# Mutating a minibinder against a bacterial NUDIX domain-containing protein

Target sequence: MTITKESYNNVNFCLKCGNVMLLGDDREGKMRPQCSECGWTFYKNPIPASACIILNDKNELVVIKRKYEPNAGGWALPSGYVEIDQTPAECAVDEMKEETGLDGEVLVQLGYDTEYSPIYEKVISFGFLMKITGGKLQAGDDAVEACYVSFDELPKIVFPSHIKFIGIVKALYSNEND

Starting binder sequence: SVLEEFYKYEEIIEEFVPYAREAKRRGGTESLPQLFLLFLINSKKKAAKKLLRFVLKLSREEREEIYEELRRRVQ

Predicted structure:
Amino acid sequence: MTITKESYNNVNFCLKCGNVMLLGDDREGKMRPQCSECGWTFYKNPIPASACIILNDKNELVVIKRKYEPNAGGWALPSGYVEIDQTPAECAVDEMKEETGLDGEVLVQLGYDTEYSPIYEKVISFGFLMKITGGKLQAGDDAVEACYVSFDELPKIVFPSHIKFIGIVKALYSNEND
Amino acid sequence: SVLEEFYKYEEIIEEFVPYAREAKRRGGTESLPQLFLLFLINSKKKAAKKLLRFVLKLSREEREEIYEELRRRVQ
Repeated sequence: MTITKESYNNVNFCLKCGNVMLLGDDREGKMRPQCSECGWTFYKNPIPASACIILNDKNELVVIKRKYEPNAGGWALPSGYVEIDQTPAECAVDEMKEETGLDGEVLVQLGYDTEYSPIYEKVISFGFLMKITGGKLQAGDDAVEACYVSFDELPKIVFPSHIKFIGIVKALYSNEND
Repeated sequence: SVLEEFYKYEEIIEEFVPYAREAKRRGGTESLPQLFLLFLINSKKKAAKKLLRFVLKLSREEREEIYEELRRRVQ
């Protein structure tokens, strides 16, 4: 069996017992795959991810050049998928270290937005403003390049949610004439 | 000290207190630090932006002094 986007999105066999899944009412009027034997119901959910806004003392933003699809060669914030054993904030700290070599901590959650994914259909991306606490900027194994860039010289950012988070933080400095 | 500089922004702090109390009354679950920093980020006042930039440069321990004072005022 070849695994495809369609194959991933159509759950035909129960992950708990291996028996056939049938469409059934989830008791709230929504049809979902349900196991014919054990009753396990598949709830399809967006995949959570965390993205990091990281500024140095010159207020330059860290961006990375993506190594892998989707959008290989495109620029984005340091980011990654949230694992079951971590919060989105913990994910942000880990991805900051892994993708940029910088140690850090979360200052504030900026909010969230959704992204289209070719495989998962929907990703919820949580944005975090980070504080650098150590390390030196160095692209991780999964990034082609990591750079500090001024807000005026940003490359094209490939994810709309990242553009939104950058805009929130960029606005903090729009009144520097004070 | 950190608190001496913080108190220079008393008008902003006084605006935040009722905002924070209302957010909690409506069942909000955000931590006080999270709520405070978002309040500053979303403010159009120059003083709020200056306070935010000040807070962002502090160490973790210095920020906790700010947050403890905020908790005291909001309760």

The target is a bacterial NUDIX domain-containing protein, and the binder is a 75-residue helical miniprotein. The target's site combines strand residues, including Glu105, Leu107, Val108, Gln109, Leu129 and Lys131, with a helix carrying Ala171, Leu172 and Tyr173. Binder helix 2 lies against target Val108 and Gln109, helix 3 spans the target's helix and strands, and helix 4 reaches target Glu105.

All structures and binding effects described here are computed, not measured. Each candidate is compared with the parent sequence, the best design so far.

## Lys46→Glu

With Lys46→Glu, predicted affinity is about the same. Lys46, in binder helix 3, has no steady target contact, and glutamate only grazes target Asn175, which may explain why reversing the charge matters little.

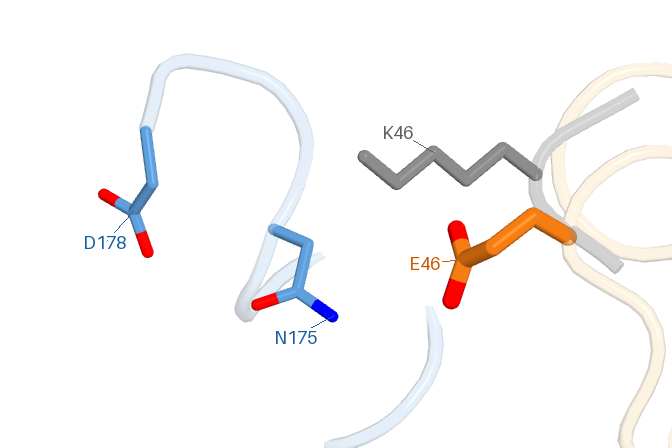
Lys46→Glu near target Asn175 and Asp178, with the old side chain gray, the new one orange and target residues blue. Dashes in these pictures mark polar contacts in a single prediction; the text goes by what most predictions agree on, which may be fewer bonds.

## Lys46→Ala

Lys46→Ala scores about level with the parent sequence. Neither residue holds a lasting contact with the target, so the long lysine side chain appears dispensable.

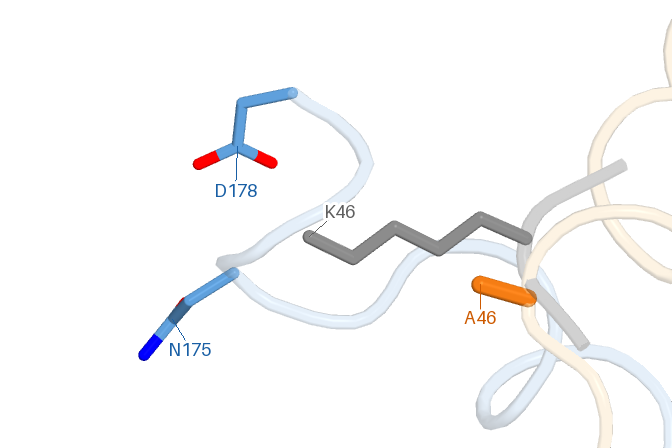
Lys46→Ala near target Asn175 and Asp178.

## Arg71→Lys

Arg71→Lys leaves the ranking essentially unchanged. This mutation in binder helix 4 keeps the positive charge, and neither side chain engages the target.

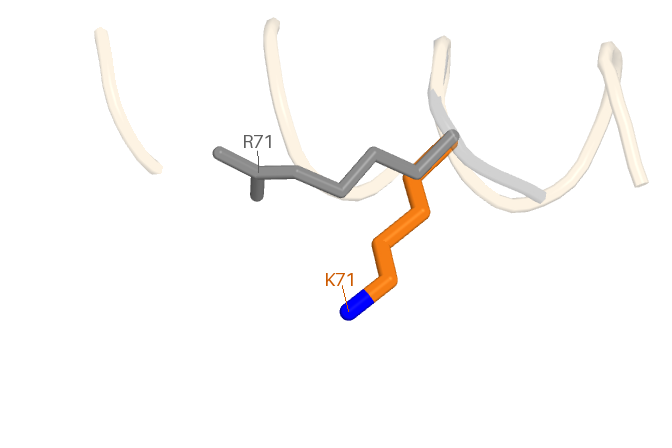
Arg71→Lys, with no target residue close enough to draw.

## Gln34→His

The Gln34→His candidate ranks lower. Gln34, in binder helix 2, rests against target Gln109 and hydrogen-bonds to its backbone. A rigid imidazole may fail to reproduce that geometry, but the histidine variant cannot be placed reliably.

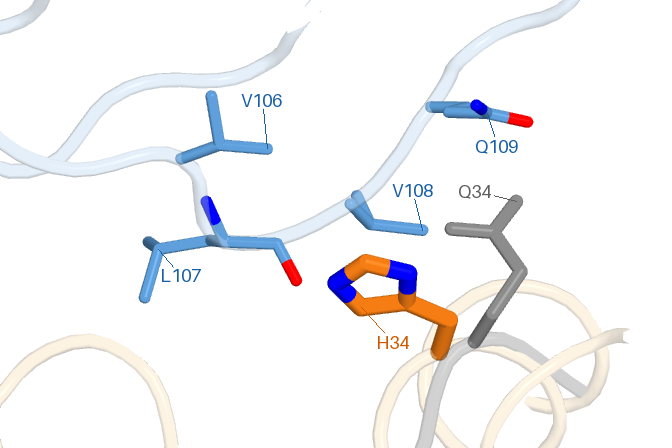
Gln34→His beside target Val106, Leu107, Val108 and Gln109.

## Lys49→Asp

Lys49→Asp gives a far poorer predicted binder. Lys49, in binder helix 3, lies against target Leu172, probably using its long hydrocarbon stem. Aspartate would put a negative charge near that nonpolar surface, although the variant's pose is too uncertain to confirm this.

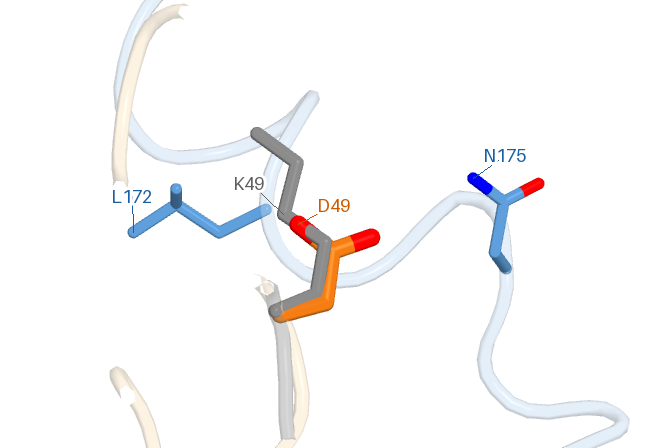
Lys49→Asp laid onto the earlier design's pose, with target Leu172 and Asn175.

## Leu52→Met

With Leu52→Met, the modelled interface improves greatly, and this candidate becomes the parent sequence. Both side chains pack from helix 3 against target Leu172. Elsewhere, binder Leu37 gains contact with target Leu107, and binder Lys49 gains a hydrogen bond to the backbone of target Ala171. Flexible, unbranched methionine may let both helices settle more snugly.

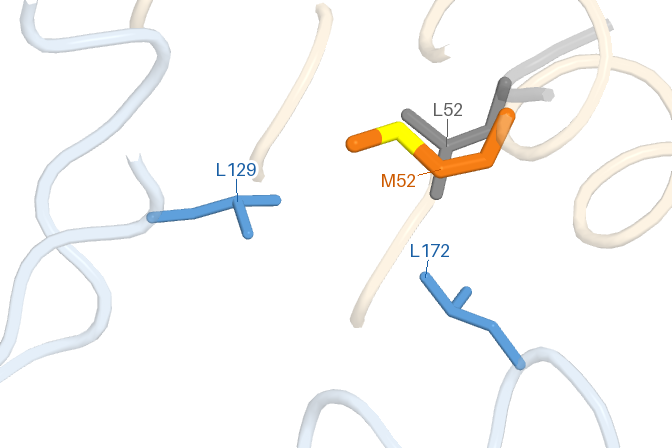
Leu52→Met with target Leu129 and Leu172.

## Arg53→Glu

Predicted affinity is far lower with Arg53→Glu. In the parent sequence, this helix 3 arginine contacts target Leu172 and Tyr173, hydrogen-bonds to the Leu172 backbone and forms a salt bridge with target Asp178. No reliable pose emerges for the variant, but glutamate cannot donate that hydrogen bond and might repel Asp178.

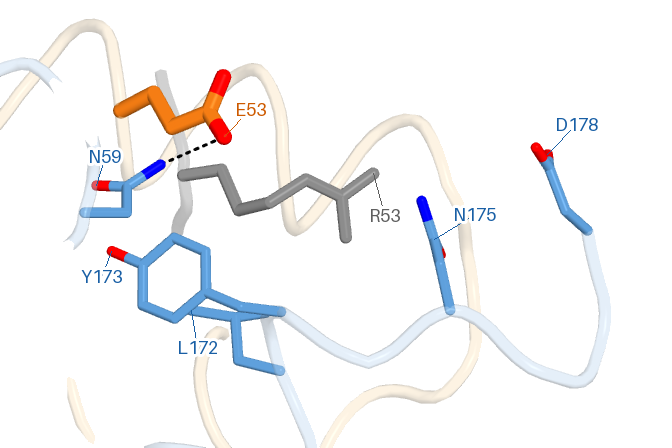
Arg53→Glu with target Leu172, Tyr173 and Asp178.

## Gln34→Lys

Gln34→Lys scores far below the parent sequence. Glutamine's packing against target Val108 and Gln109 and its bond to the Gln109 backbone give way to glancing contacts with target Leu107 and Val108. A long polar side chain seems no substitute for a well-placed amide.

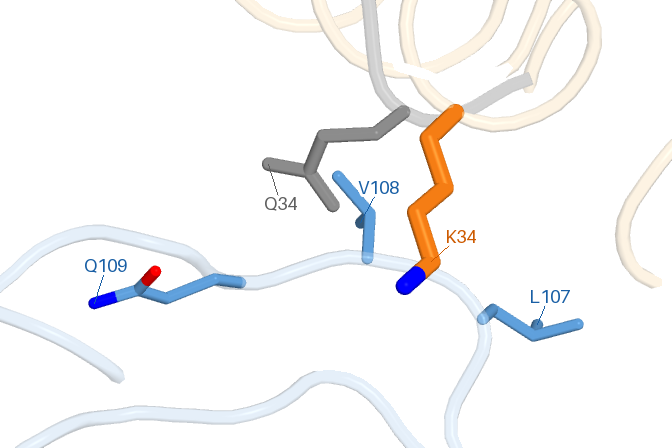
Gln34→Lys beside target Leu107, Val108 and Gln109.

## Lys57→Ser

The Lys57→Ser candidate ranks far lower. Lys57, at the end of binder helix 3, hydrogen-bonds to the backbone of target Asp57, whereas serine only brushes target Lys131. The lost bond may contribute, as may serine's small size and weak preference for helices.

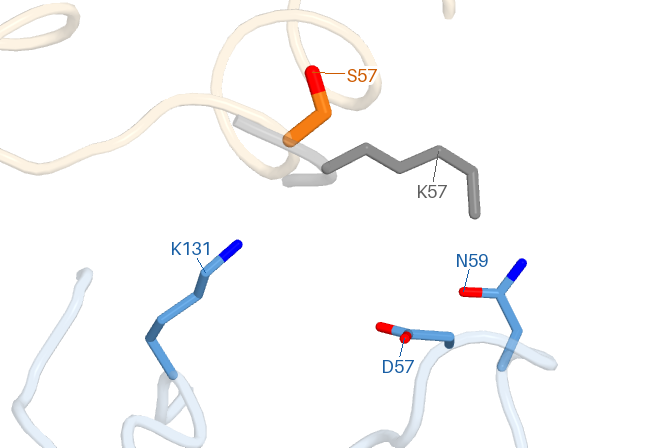
Lys57→Ser with target Asp57, Asn59 and Lys131.

## Leu37→Tyr

With Leu37→Tyr, the modelled interface deteriorates sharply. Both side chains reach from binder helix 2 to target Leu107 and Val108, so the contacts do not explain the drop. The larger ring may fit this patch less well.

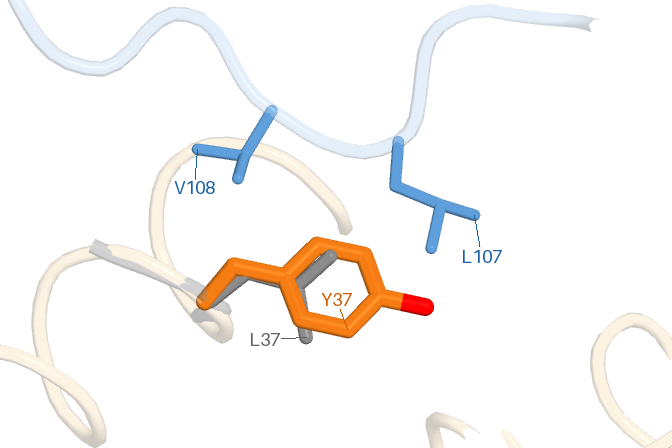
Leu37→Tyr against target Leu107 and Val108.

## Lys46→Pro

Lys46→Pro ranks higher and is carried forward. Lysine skims target Asn177 and Asp178, and proline skims only Asp178, while binder Lys49 gains a hydrogen bond to target Ser174. Since glutamate and alanine were neutral here in the starting design, proline's ring may help by constraining the backbone near the start of helix 3.

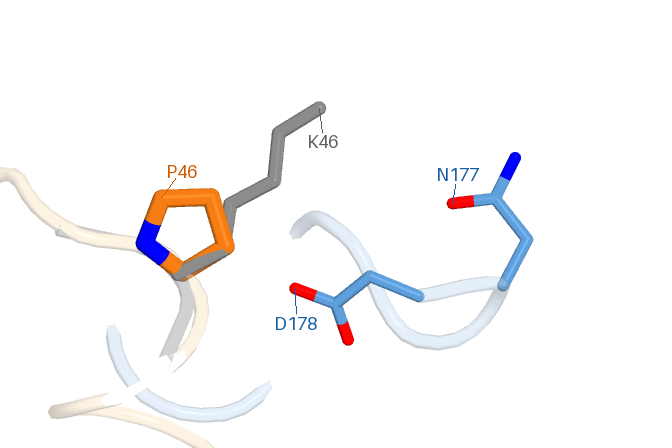
Lys46→Pro near target Asn177 and Asp178.

## Arg60→His

Predicted affinity hardly changes with Arg60→His. In binder helix 4, a salt bridge to target Glu105 becomes a hydrogen bond. The bond from binder Lys49 to target Ser174 also disappears, suggesting that it does not by itself explain proline's benefit. The parent sequence keeps arginine.

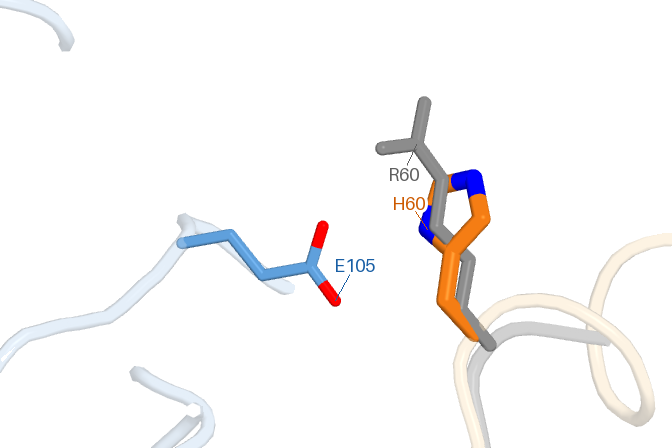
Arg60→His beside target Glu105.

## Leu56→Ile

Leu56→Ile yields a better predicted binder and joins the parent sequence. This helix 3 position keeps its packing against target Leu129 and its backbone hydrogen bond to target Lys131, and regains the contact with target Leu107 seen in the starting design. Binder Lys57 adds hydrogen bonds to target Asn59 and, through its backbone, Lys131. Branching closer to the backbone may seat this end of the helix better.

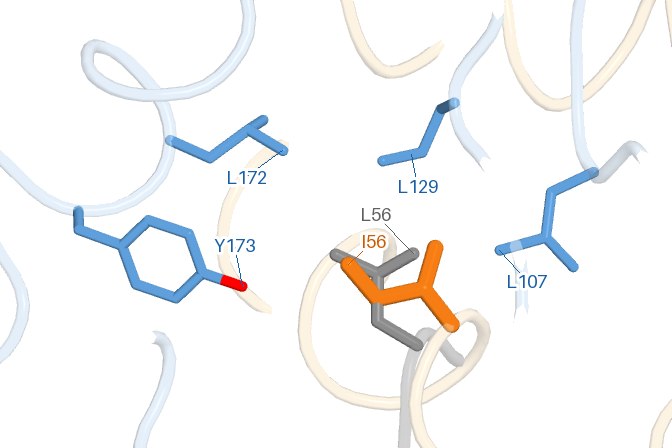
Leu56→Ile among target Leu107, Leu129, Leu172 and Tyr173.

## Arg53→Trp

Arg53→Trp scores far below the parent sequence. Tryptophan retains arginine's contacts with target Leu172 and Tyr173, including the hydrogen bond, and adds packing against target Leu55 and Asn59. These contacts do not account for the loss. Given the glutamate result too, arginine's charge or flexibility may matter.

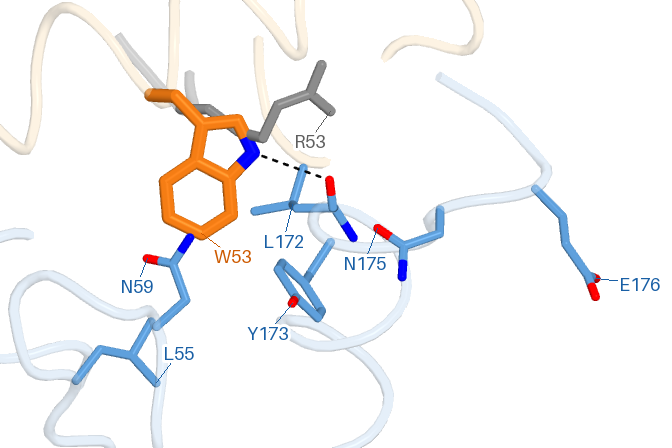
Arg53→Trp with target Leu55, Asn59, Leu172 and Tyr173.

## Gln34→Thr

Predicted affinity is lower with Gln34→Thr. Threonine loses glutamine's packing and hydrogen bond at target Gln109 and scarcely reaches target Val108. Together with histidine and lysine, it suggests that this position needs both glutamine's length and its amide.

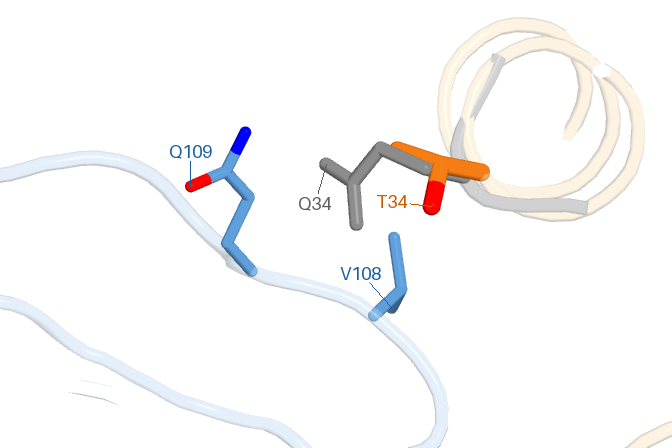
Gln34→Thr beside target Val108 and Gln109.

## Arg60→Tyr

Arg60→Tyr ranks about level with the parent sequence and is not kept. The salt bridge to target Glu105 gives way to a faint contact. Binder Leu58 loses its backbone bond to target Lys131, while binder Arg63 no longer sits near that lysine's like charge. These effects may offset each other, or the salt bridge may add little, as histidine also suggests.

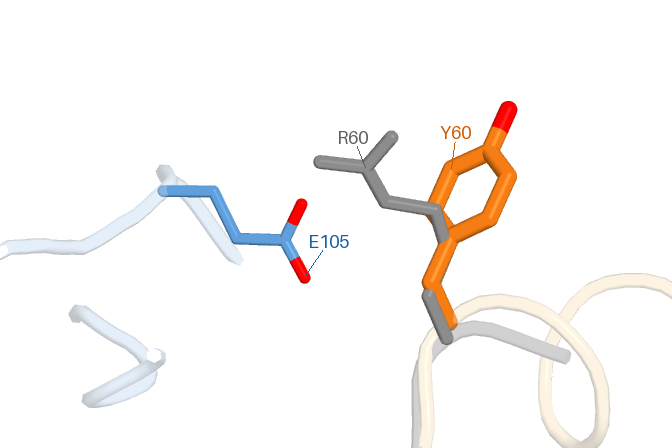
Arg60→Tyr beside target Glu105.

## Lys57→Leu

Lys57→Leu leaves predicted affinity about the same, and lysine stays. Leucine keeps the backbone bond to target Lys131 but loses the hydrogen bonds to target Asn56 and Asn59, while binder Ile56 loses contact with target Leu107. Those contacts therefore seem dispensable, and serine's earlier penalty may owe more to size or helix preference.

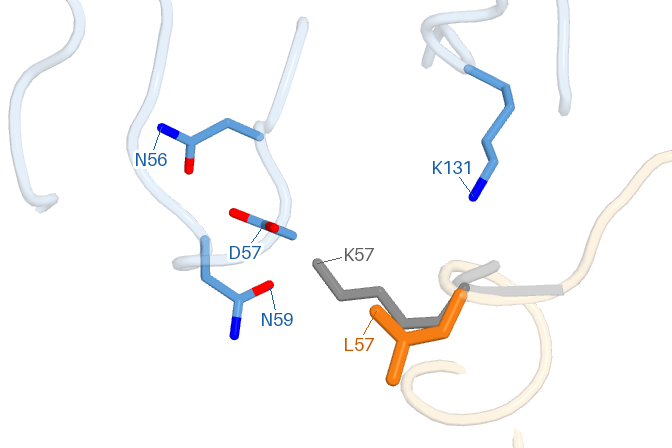
Lys57→Leu with target Asn56, Asp57, Asn59 and Lys131.

## Ile56→Trp

The Ile56→Trp candidate is a poorer predicted binder. Tryptophan keeps target Leu107 and Leu129 as partners and adds target Ile53, Leu55, Val169 and Leu172. A hydrogen bond to the backbone of target Met130 replaces the one to target Lys131, and binder Arg63 no longer lies near that lysine. Despite the wider contact, the bulky indole may strain the fit.

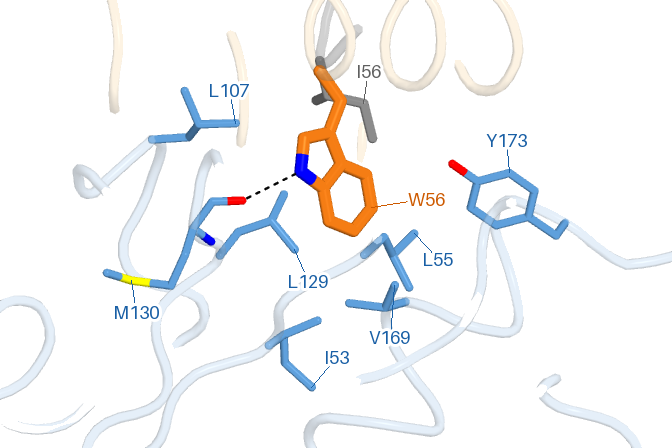
Ile56→Trp among target Ile53, Leu55, Leu107, Leu129, Met130 and Val169.

## The design with Lys46→Pro, Leu52→Met and Leu56→Ile

The best design carries these three mutations. It ranks far higher than the start, and its interface is predicted with confidence.

Final sequence: SVLEEFYKYEEIIEEFVPYAREAKRRGGTESLPQLFLLFLINSKKPAAKKLMRFVIKLSREEREEIYEELRRRVQ

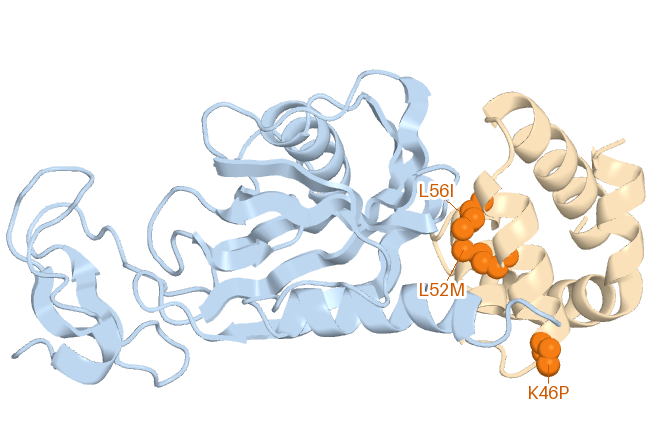
The final complex, with the target pale blue, the binder pale orange and side chains that differ from the start as orange spheres.

## What this target wants from a binder

The predictions favor medium-sized nonpolar side chains at the center: binder Leu37 and Leu38 over target Val108, Met52 against target Leu172, and Ile56 against target Leu107 and Leu129. Around them, they favor long hydrogen-bond donors that reach the target's backbone: binder Gln34 to Gln109, Lys49 to Ala171 and Arg53 to Leu172.

At the binder's margins, proline is preferred at position 46, lysine or leucine suits 57, and 60 accepts arginine, histidine or tyrosine. The predictions argue against acidic residues at binder positions 49 and 53, serine at 57, and replacing Gln34. They also disfavor the large aromatics tried at 37, 53 and 56, even where these touch more of the target.